Engineer: How does a small protein grip a surface that mixes charged side chains, exposed loop backbone and hydrophobic patches? That is the problem posed by this site on the bacterial citrate lyase acyl carrier protein.

The target sequence is: MEIQKSAIAGTLESSDAQVTVGPGTDGIELAVESSVMNQYGRAIRRTVLATLERLGVTAARVQVVDKGALDCTIKARVECAVFRSAGASAKDVPWGGVVR

The starting minibinder is: GSHIYGGILDVTKFDEDNKEEVKKVIRDFLKKNVPKVDIDKVIEITIKLLIEDKKRFPKKKKVSIKKIIALGLYIYSKEIGRSYYSKYLFNLIQ

Co-folded model of the target and the binder:
Amino acid sequence: MEIQKSAIAGTLESSDAQVTVGPGTDGIELAVESSVMNQYGRAIRRTVLATLERLGVTAARVQVVDKGALDCTIKARVECAVFRSAGASAKDVPWGGVVR
Amino acid sequence: GSHIYGGILDVTKFDEDNKEEVKKVIRDFLKKNVPKVDIDKVIEITIKLLIEDKKRFPKKKKVSIKKIIALGLYIYSKEIGRSYYSKYLFNLIQ
Repeated sequence: MEIQKSAIAGTLESSDAQVTVGPGTDGIELAVESSVMNQYGRAIRRTVLATLERLGVTAARVQVVDKGALDCTIKARVECAVFRSAGASAKDVPWGGVVR
Repeated sequence: GSHIYGGILDVTKFDEDNKEEVKKVIRDFLKKNVPKVDIDKVIEITIKLLIEDKKRFPKKKKVSIKKIIALGLYIYSKEIGRSYYSKYLFNLIQ
């Protein structure tokens, strides 16, 4: 999936994460800030990278500002930001199919 | 006020005494707005999310019921191996 523009998903509220995805040249440039960085920083990075891989994103600049989001919240925010940054609308998002 | 007001849940007060009331609110929302899902399964997932959120943030006061239901639906869709992207998932997870 090609990242075409910068897009944001999520909020800075407690238990949420704000994810920004923008175009990259080669590979993933990932920056993570978290209120629980010492305990969960590696897990957050793993979740983000795994989600990007599943979606077929090979080049992107990604920023995550985490306020203690659950793993499922981070996955959902990354996925939404990717679809938005790839120019997808609600009509273009695959319904009922497996999302890679 | 009460632990559920205007679609906002006071997570610091979520407990066994009001768990069934919260389940009813989730059920009514799902029945009205989200056809073709296993409602009992989505409720089960959503309640687990609320418990984990309260455990992680014991001082956090409020969460949107619609937001937590959307996350429950997201997990549900992944567990059944299908993308279930309703307008609630796409807009609420923003």

Analyst: Polar groups that give up water need new partners, while nonpolar groups need a matching shape. However plausible they seem, all the structures and binding outcomes here are computed, not measured.

Engineer: Each variant is compared with the current lead, which for now is the starting design. What does the binder mutation Y74H do?

Analyst: It makes a poorer predicted binder. In helix 3, Y74 lies against the target's K75, A76 and E79 and hydrogen-bonds to E79. Histidine may be too short to do the same, though the model cannot place this variant reliably.

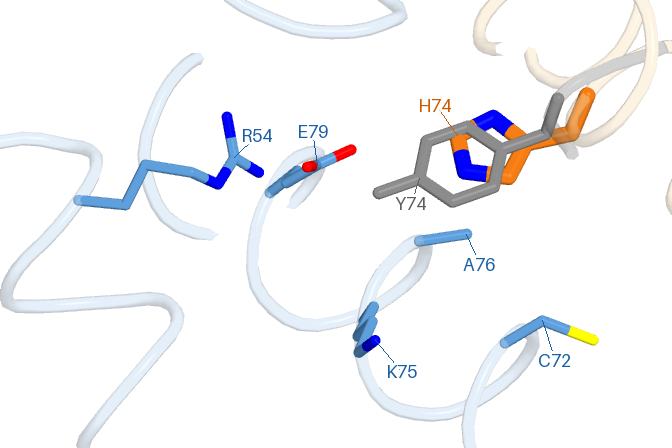
Y74H, with the old side chain in gray, the new one in orange, and target residues including K75, A76 and E79 in blue. Here and below, any dashes link polar atoms that lie close in one sampled model; a bond that most other predictions lack is treated as absent in the text.

Engineer: What about I93L, in the loop at the binder's end?

Analyst: That variant is less likely to bind, by the model. I93 rests on the target's A76 and R77, and its backbone hydrogen-bonds to R77. The leucine variant's pose is uncertain, but since the two residues are isomers, side-chain shape probably matters here.

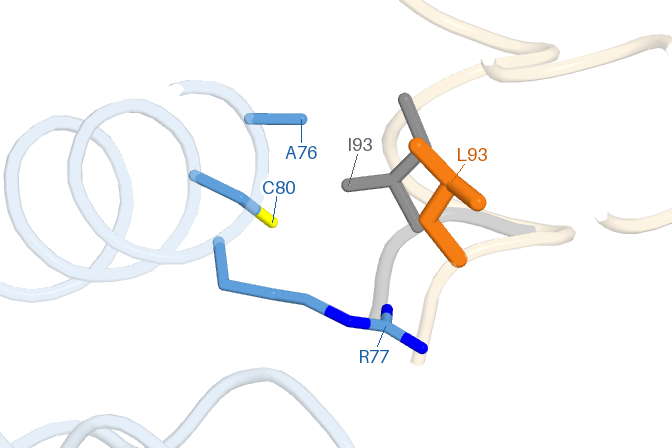
I93L beside target residues A76, R77 and C80.

Engineer: And K60Q, in the loop after helix 2?

Analyst: Predicted binding is about the same, so the lysine stays. K60 touches the target's S14 and hydrogen-bonds to S15. Glutamine keeps the S15 bond and reaches the backbone of target G68, apparently an even trade.

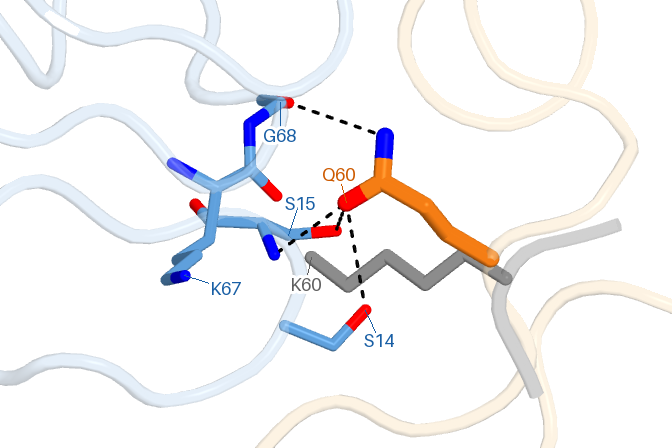
K60Q near target S14, S15 and G68, with the old binder laid onto the new pose.

Engineer: How does L71K fare, in helix 3?

Analyst: It is a poorer predicted binder. L71 sits against the target's T73, and no dependable pose emerges with lysine. The target's R77 is nearby, so the added positive charge may be repelled.

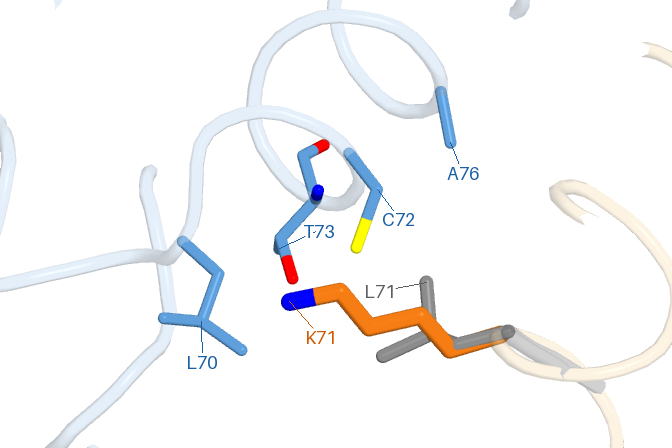
L71K near target L70, C72, T73 and A76, with the variant laid onto the earlier design's pose.

Engineer: What happens with F57N, in the loop after helix 2?

Analyst: By the model, it is more likely to bind, and it becomes the current lead. Phenylalanine simply leans on the target's G68. Asparagine keeps that contact and hydrogen-bonds to both the G68 backbone and target S15, suggesting that a small amide suits this polar edge better than a ring. The pose also shifts, bringing binder L71 against target C72.

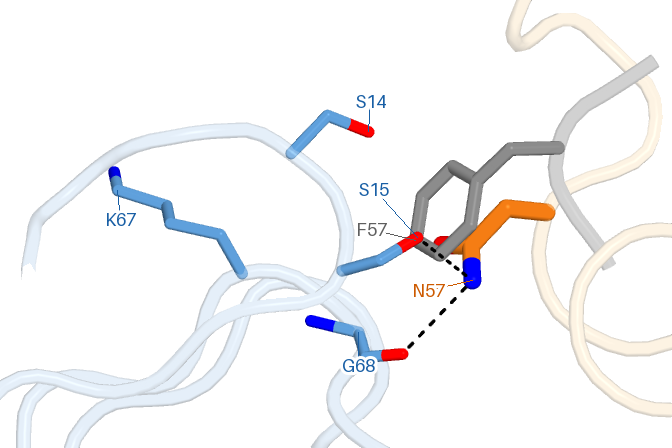
F57N with target residues S14, S15, K67 and G68.

Engineer: With N57 carried forward, what does K36G+I80Y do?

Analyst: The prediction hardly moves, and neither mutation is kept. Binder position 36 is in a loop and 80 is in helix 3, and neither holds a steady contact with the target before or after.

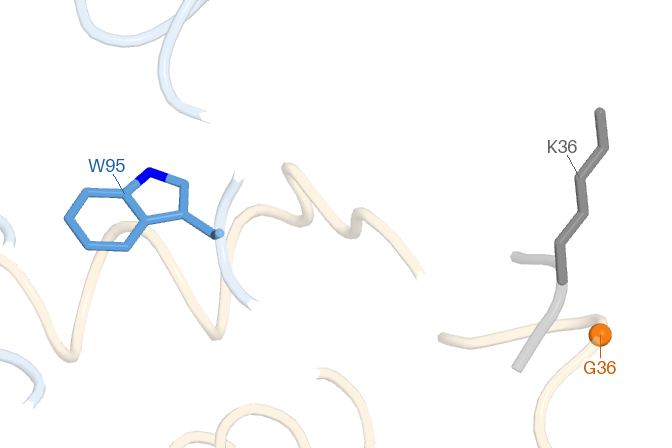
The K36G mutation, shown with target W95.

Engineer: And K36A on its own?

Analyst: It is about as likely to bind as the current lead, by the model, and is set aside. Alanine, like lysine, makes no lasting contact. Elsewhere, binder Y74 meets target K75 and binder F90 meets target W95, without evident benefit.

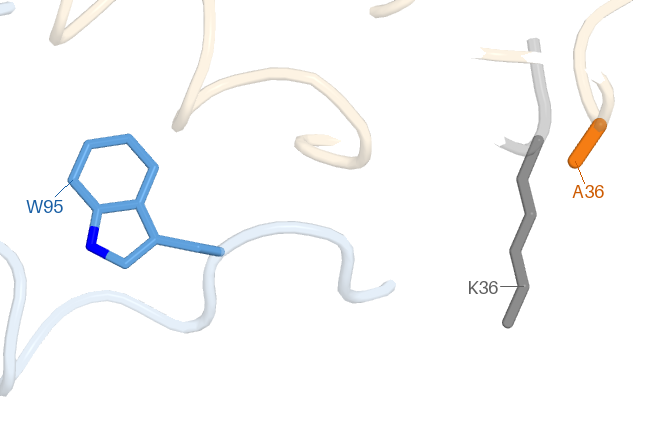
The K36A mutation, shown with target W95.

Engineer: What about Y85W, in helix 4?

Analyst: Predicted binding stays level, so tyrosine remains. In the current lead, Y85 lies against the target's W95, and tryptophan does likewise. The larger ring seems to add nothing useful.

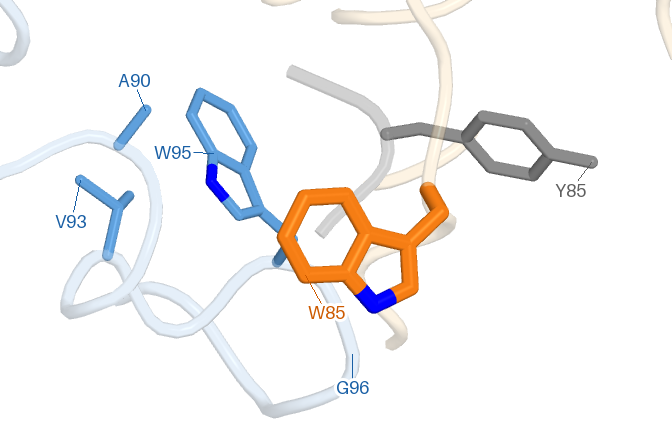
Y85W near target V93, W95 and G96, with the old binder laid onto the new pose.

Engineer: How does I75Y do, in helix 3?

Analyst: It is a far poorer predicted binder. I75 fits against the target's C72, whereas the tyrosine variant has no trustworthy placement. A bulky ring with a polar tip may not fit where these helices meet.

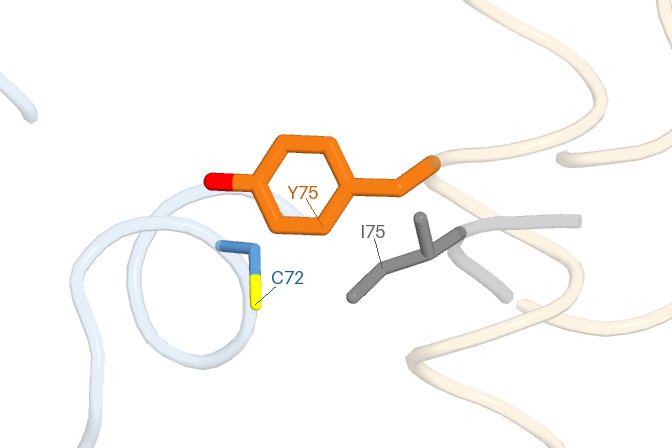
I75Y beside target C72.

Engineer: And K78S, further along that helix?

Analyst: The predicted outcome is essentially unchanged, and K78 stays. Lysine forms a salt bridge with the target's E79 but also sits near its positive R54. Serine gives up both, hydrogen-bonding instead to target K75 and the G96 backbone in a shifted pose. The gains and losses plausibly cancel.

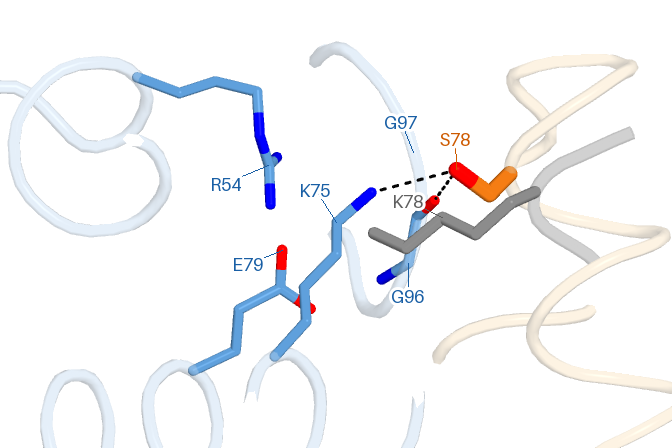
K78S among target residues R54, K75, E79 and G96.

Engineer: What does I75W give?

Analyst: A design that is less likely to bind, by the model. Isoleucine's contact with target C72 gives way to an unresolved pose. With both tyrosine and tryptophan disfavored, limited room is a reasonable inference.

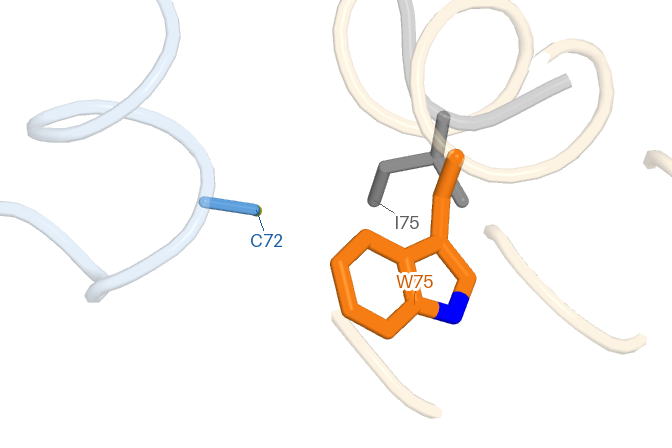
I75W beside target C72.

Engineer: What about L71D?

Analyst: It is a far better predicted binder and takes over as the current lead. Leucine touches the target's C72 and T73. Aspartate stays against T73, hydrogen-bonds to it and forms a salt bridge with target R77. As the pose shifts, binder L49 picks up C72, while binder K67 exchanges its salt bridges to target E13 and D16 for a bond to the S15 backbone and packing against D16. Pairing with R77 would explain why a negative charge helps where lysine hurts.

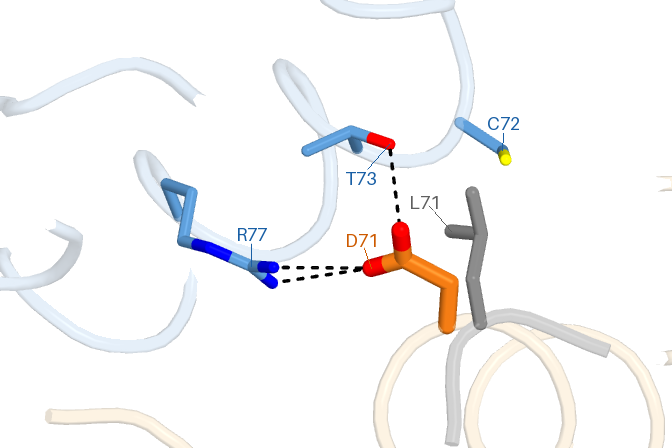
L71D with target residues C72, T73 and R77.

Engineer: On the design carrying N57 and D71, how does D53L+S86T fare?

Analyst: The model rates it less likely to bind. In helix 2, D53 hydrogen-bonds to target S15, whereas leucine only rests against S15 and L70. Binder N57 and K60 lose their S15 bonds too. In helix 4, threonine keeps serine's contacts with target V93 and W95 and adds hydrogen bonds involving backbone. The lost S15 network may outweigh those gains, but the two mutations' effects are not separated.

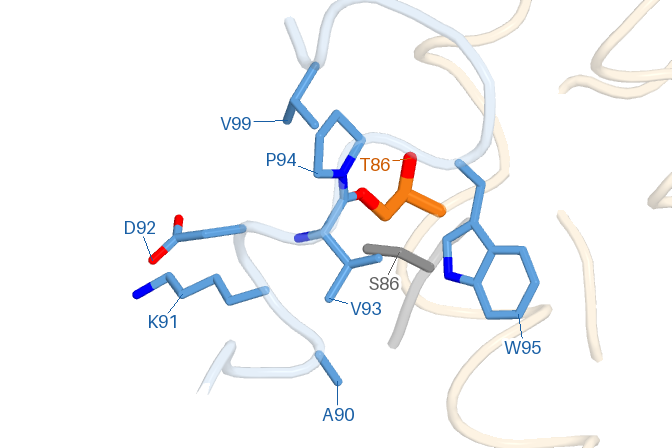
The S86T mutation near target V93, P94 and W95.

Engineer: And D53L+I93L?

Analyst: That pair makes a far poorer predicted binder. The same bonds to target S15 vanish, and the pose shifts. At binder position 93, leucine retains contact with target R77 and C80 and adds A76 and W95, but loses isoleucine's backbone hydrogen bond to R84. Extra nonpolar contact seems not to repay the lost polar bonds. Both mutations may contribute, since I93L alone is unfavorable in the starting design.

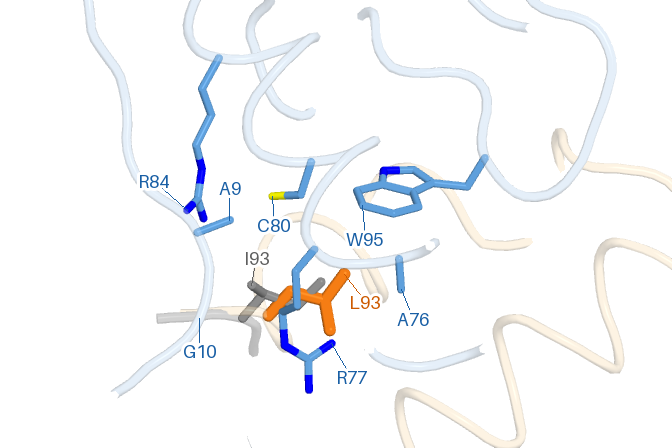
The I93L mutation among target A76, R77, C80, R84 and W95.

Engineer: What does D71S do?

Analyst: Binding becomes far less likely, by the model. Serine still hydrogen-bonds to target T73, but loses aspartate's packing there and the salt bridge to R77. Taken with leucine and lysine at this position, that points to the negative charge as the valuable feature. A hydrogen bond alone appears insufficient.

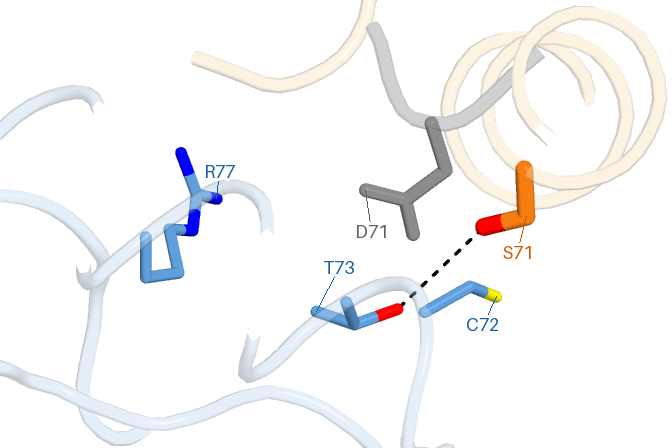
D71S with target residues C72, T73 and R77.

Engineer: How about S83K+F90Q, both in helix 4?

Analyst: The result is a far poorer predicted binder. S83 only grazes the target's K91, V93 and P94, and lysine finds no stable partner. F90 nestles among target C80, F83, A90, V93 and W95, while glutamine keeps just the backbone bond to target R84. Uncovering that hydrophobic patch is the likelier cause, although neither mutation is tested alone.

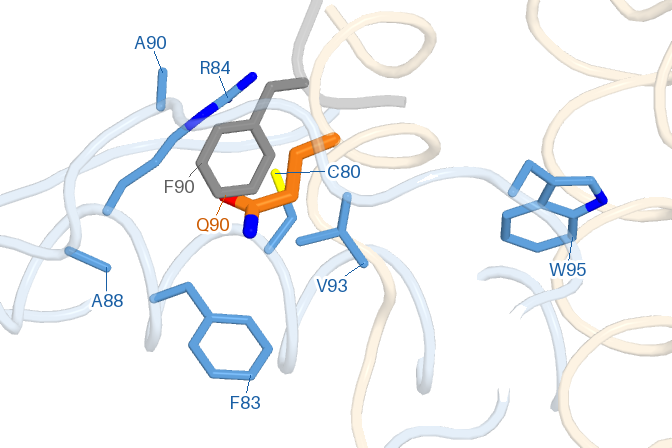
The F90Q mutation among target C80, F83, R84, V93 and W95.

Engineer: And R82N+S86Y?

Analyst: This variant is a better predicted binder and becomes the current lead. In the loop before helix 4, R82 has no steady partner, whereas asparagine hydrogen-bonds to the backbone of target G96. At binder position 86, serine touches target V93 and W95; tyrosine keeps W95 and reaches target E79 with a hydrogen bond. Binder K78 also gains a salt bridge to E79, and binder S83 a bond to the G96 backbone. A ring with a hydroxyl tip plausibly suits this mixed surface, but the credit belongs to the pair.

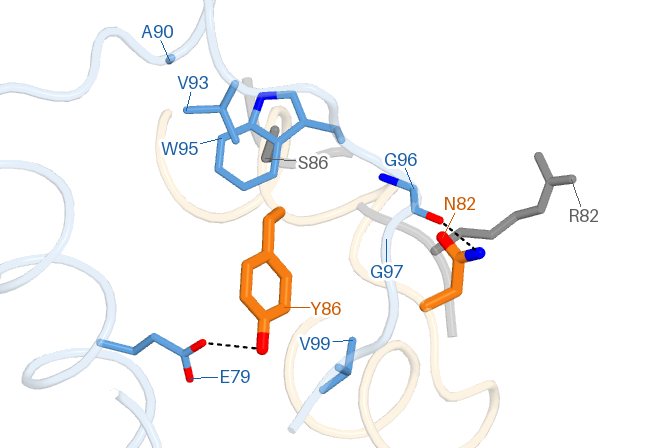
R82N+S86Y with target residues including E79, W95, G96 and G97.

Engineer: Which design is best overall?

Analyst: The one carrying F57N+L71D+R82N+S86Y. It is far more likely to bind than the start, by the model, and its interface is predicted with confidence.

Its sequence is: GSHIYGGILDVTKFDEDNKEEVKKVIRDFLKKNVPKVDIDKVIEITIKLLIEDKKRNPKKKKVSIKKIIADGLYIYSKEIGNSYYYKYLFNLIQ

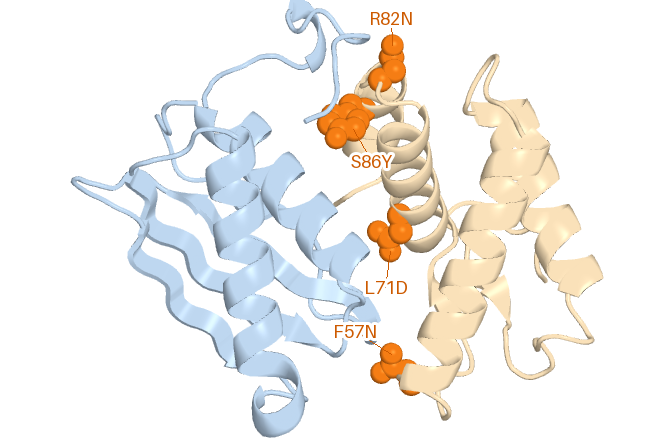
The whole final complex, with the target in pale blue, the binder in pale orange and the side chains of F57N+L71D+R82N+S86Y as orange spheres.

Engineer: So what does this target want from a binder?

Analyst: Along the binder's helix 3, the predictions favor aspartate at 71 facing the target's T73 and R77, tyrosine at 74 reaching its E79, and a compact hydrophobic residue, isoleucine, at 75 against its C72. Around the target's S15 and G68, they favor hydrogen-bonding side chains on the binder: D53, N57, and lysine or glutamine at 60.

Toward the binder's end, they favor F90 over the target's C80, F83 and W95, with binder I93 alongside. Binder N82 and Y86 are favored together, engaging the target's G96 backbone, E79 and W95. The support for binder positions 53, 82, 86 and 90 comes only from paired mutations, while 36, 78, 80 and 85 tolerate the substitutions tried.

The predictions argue against a positive or neutral residue at 71, large aromatics at 75, histidine at 74 and leucine at 93. More tentatively, they disfavor putting a hydrophobic residue into the network around target S15, or a polar one in place of binder F90.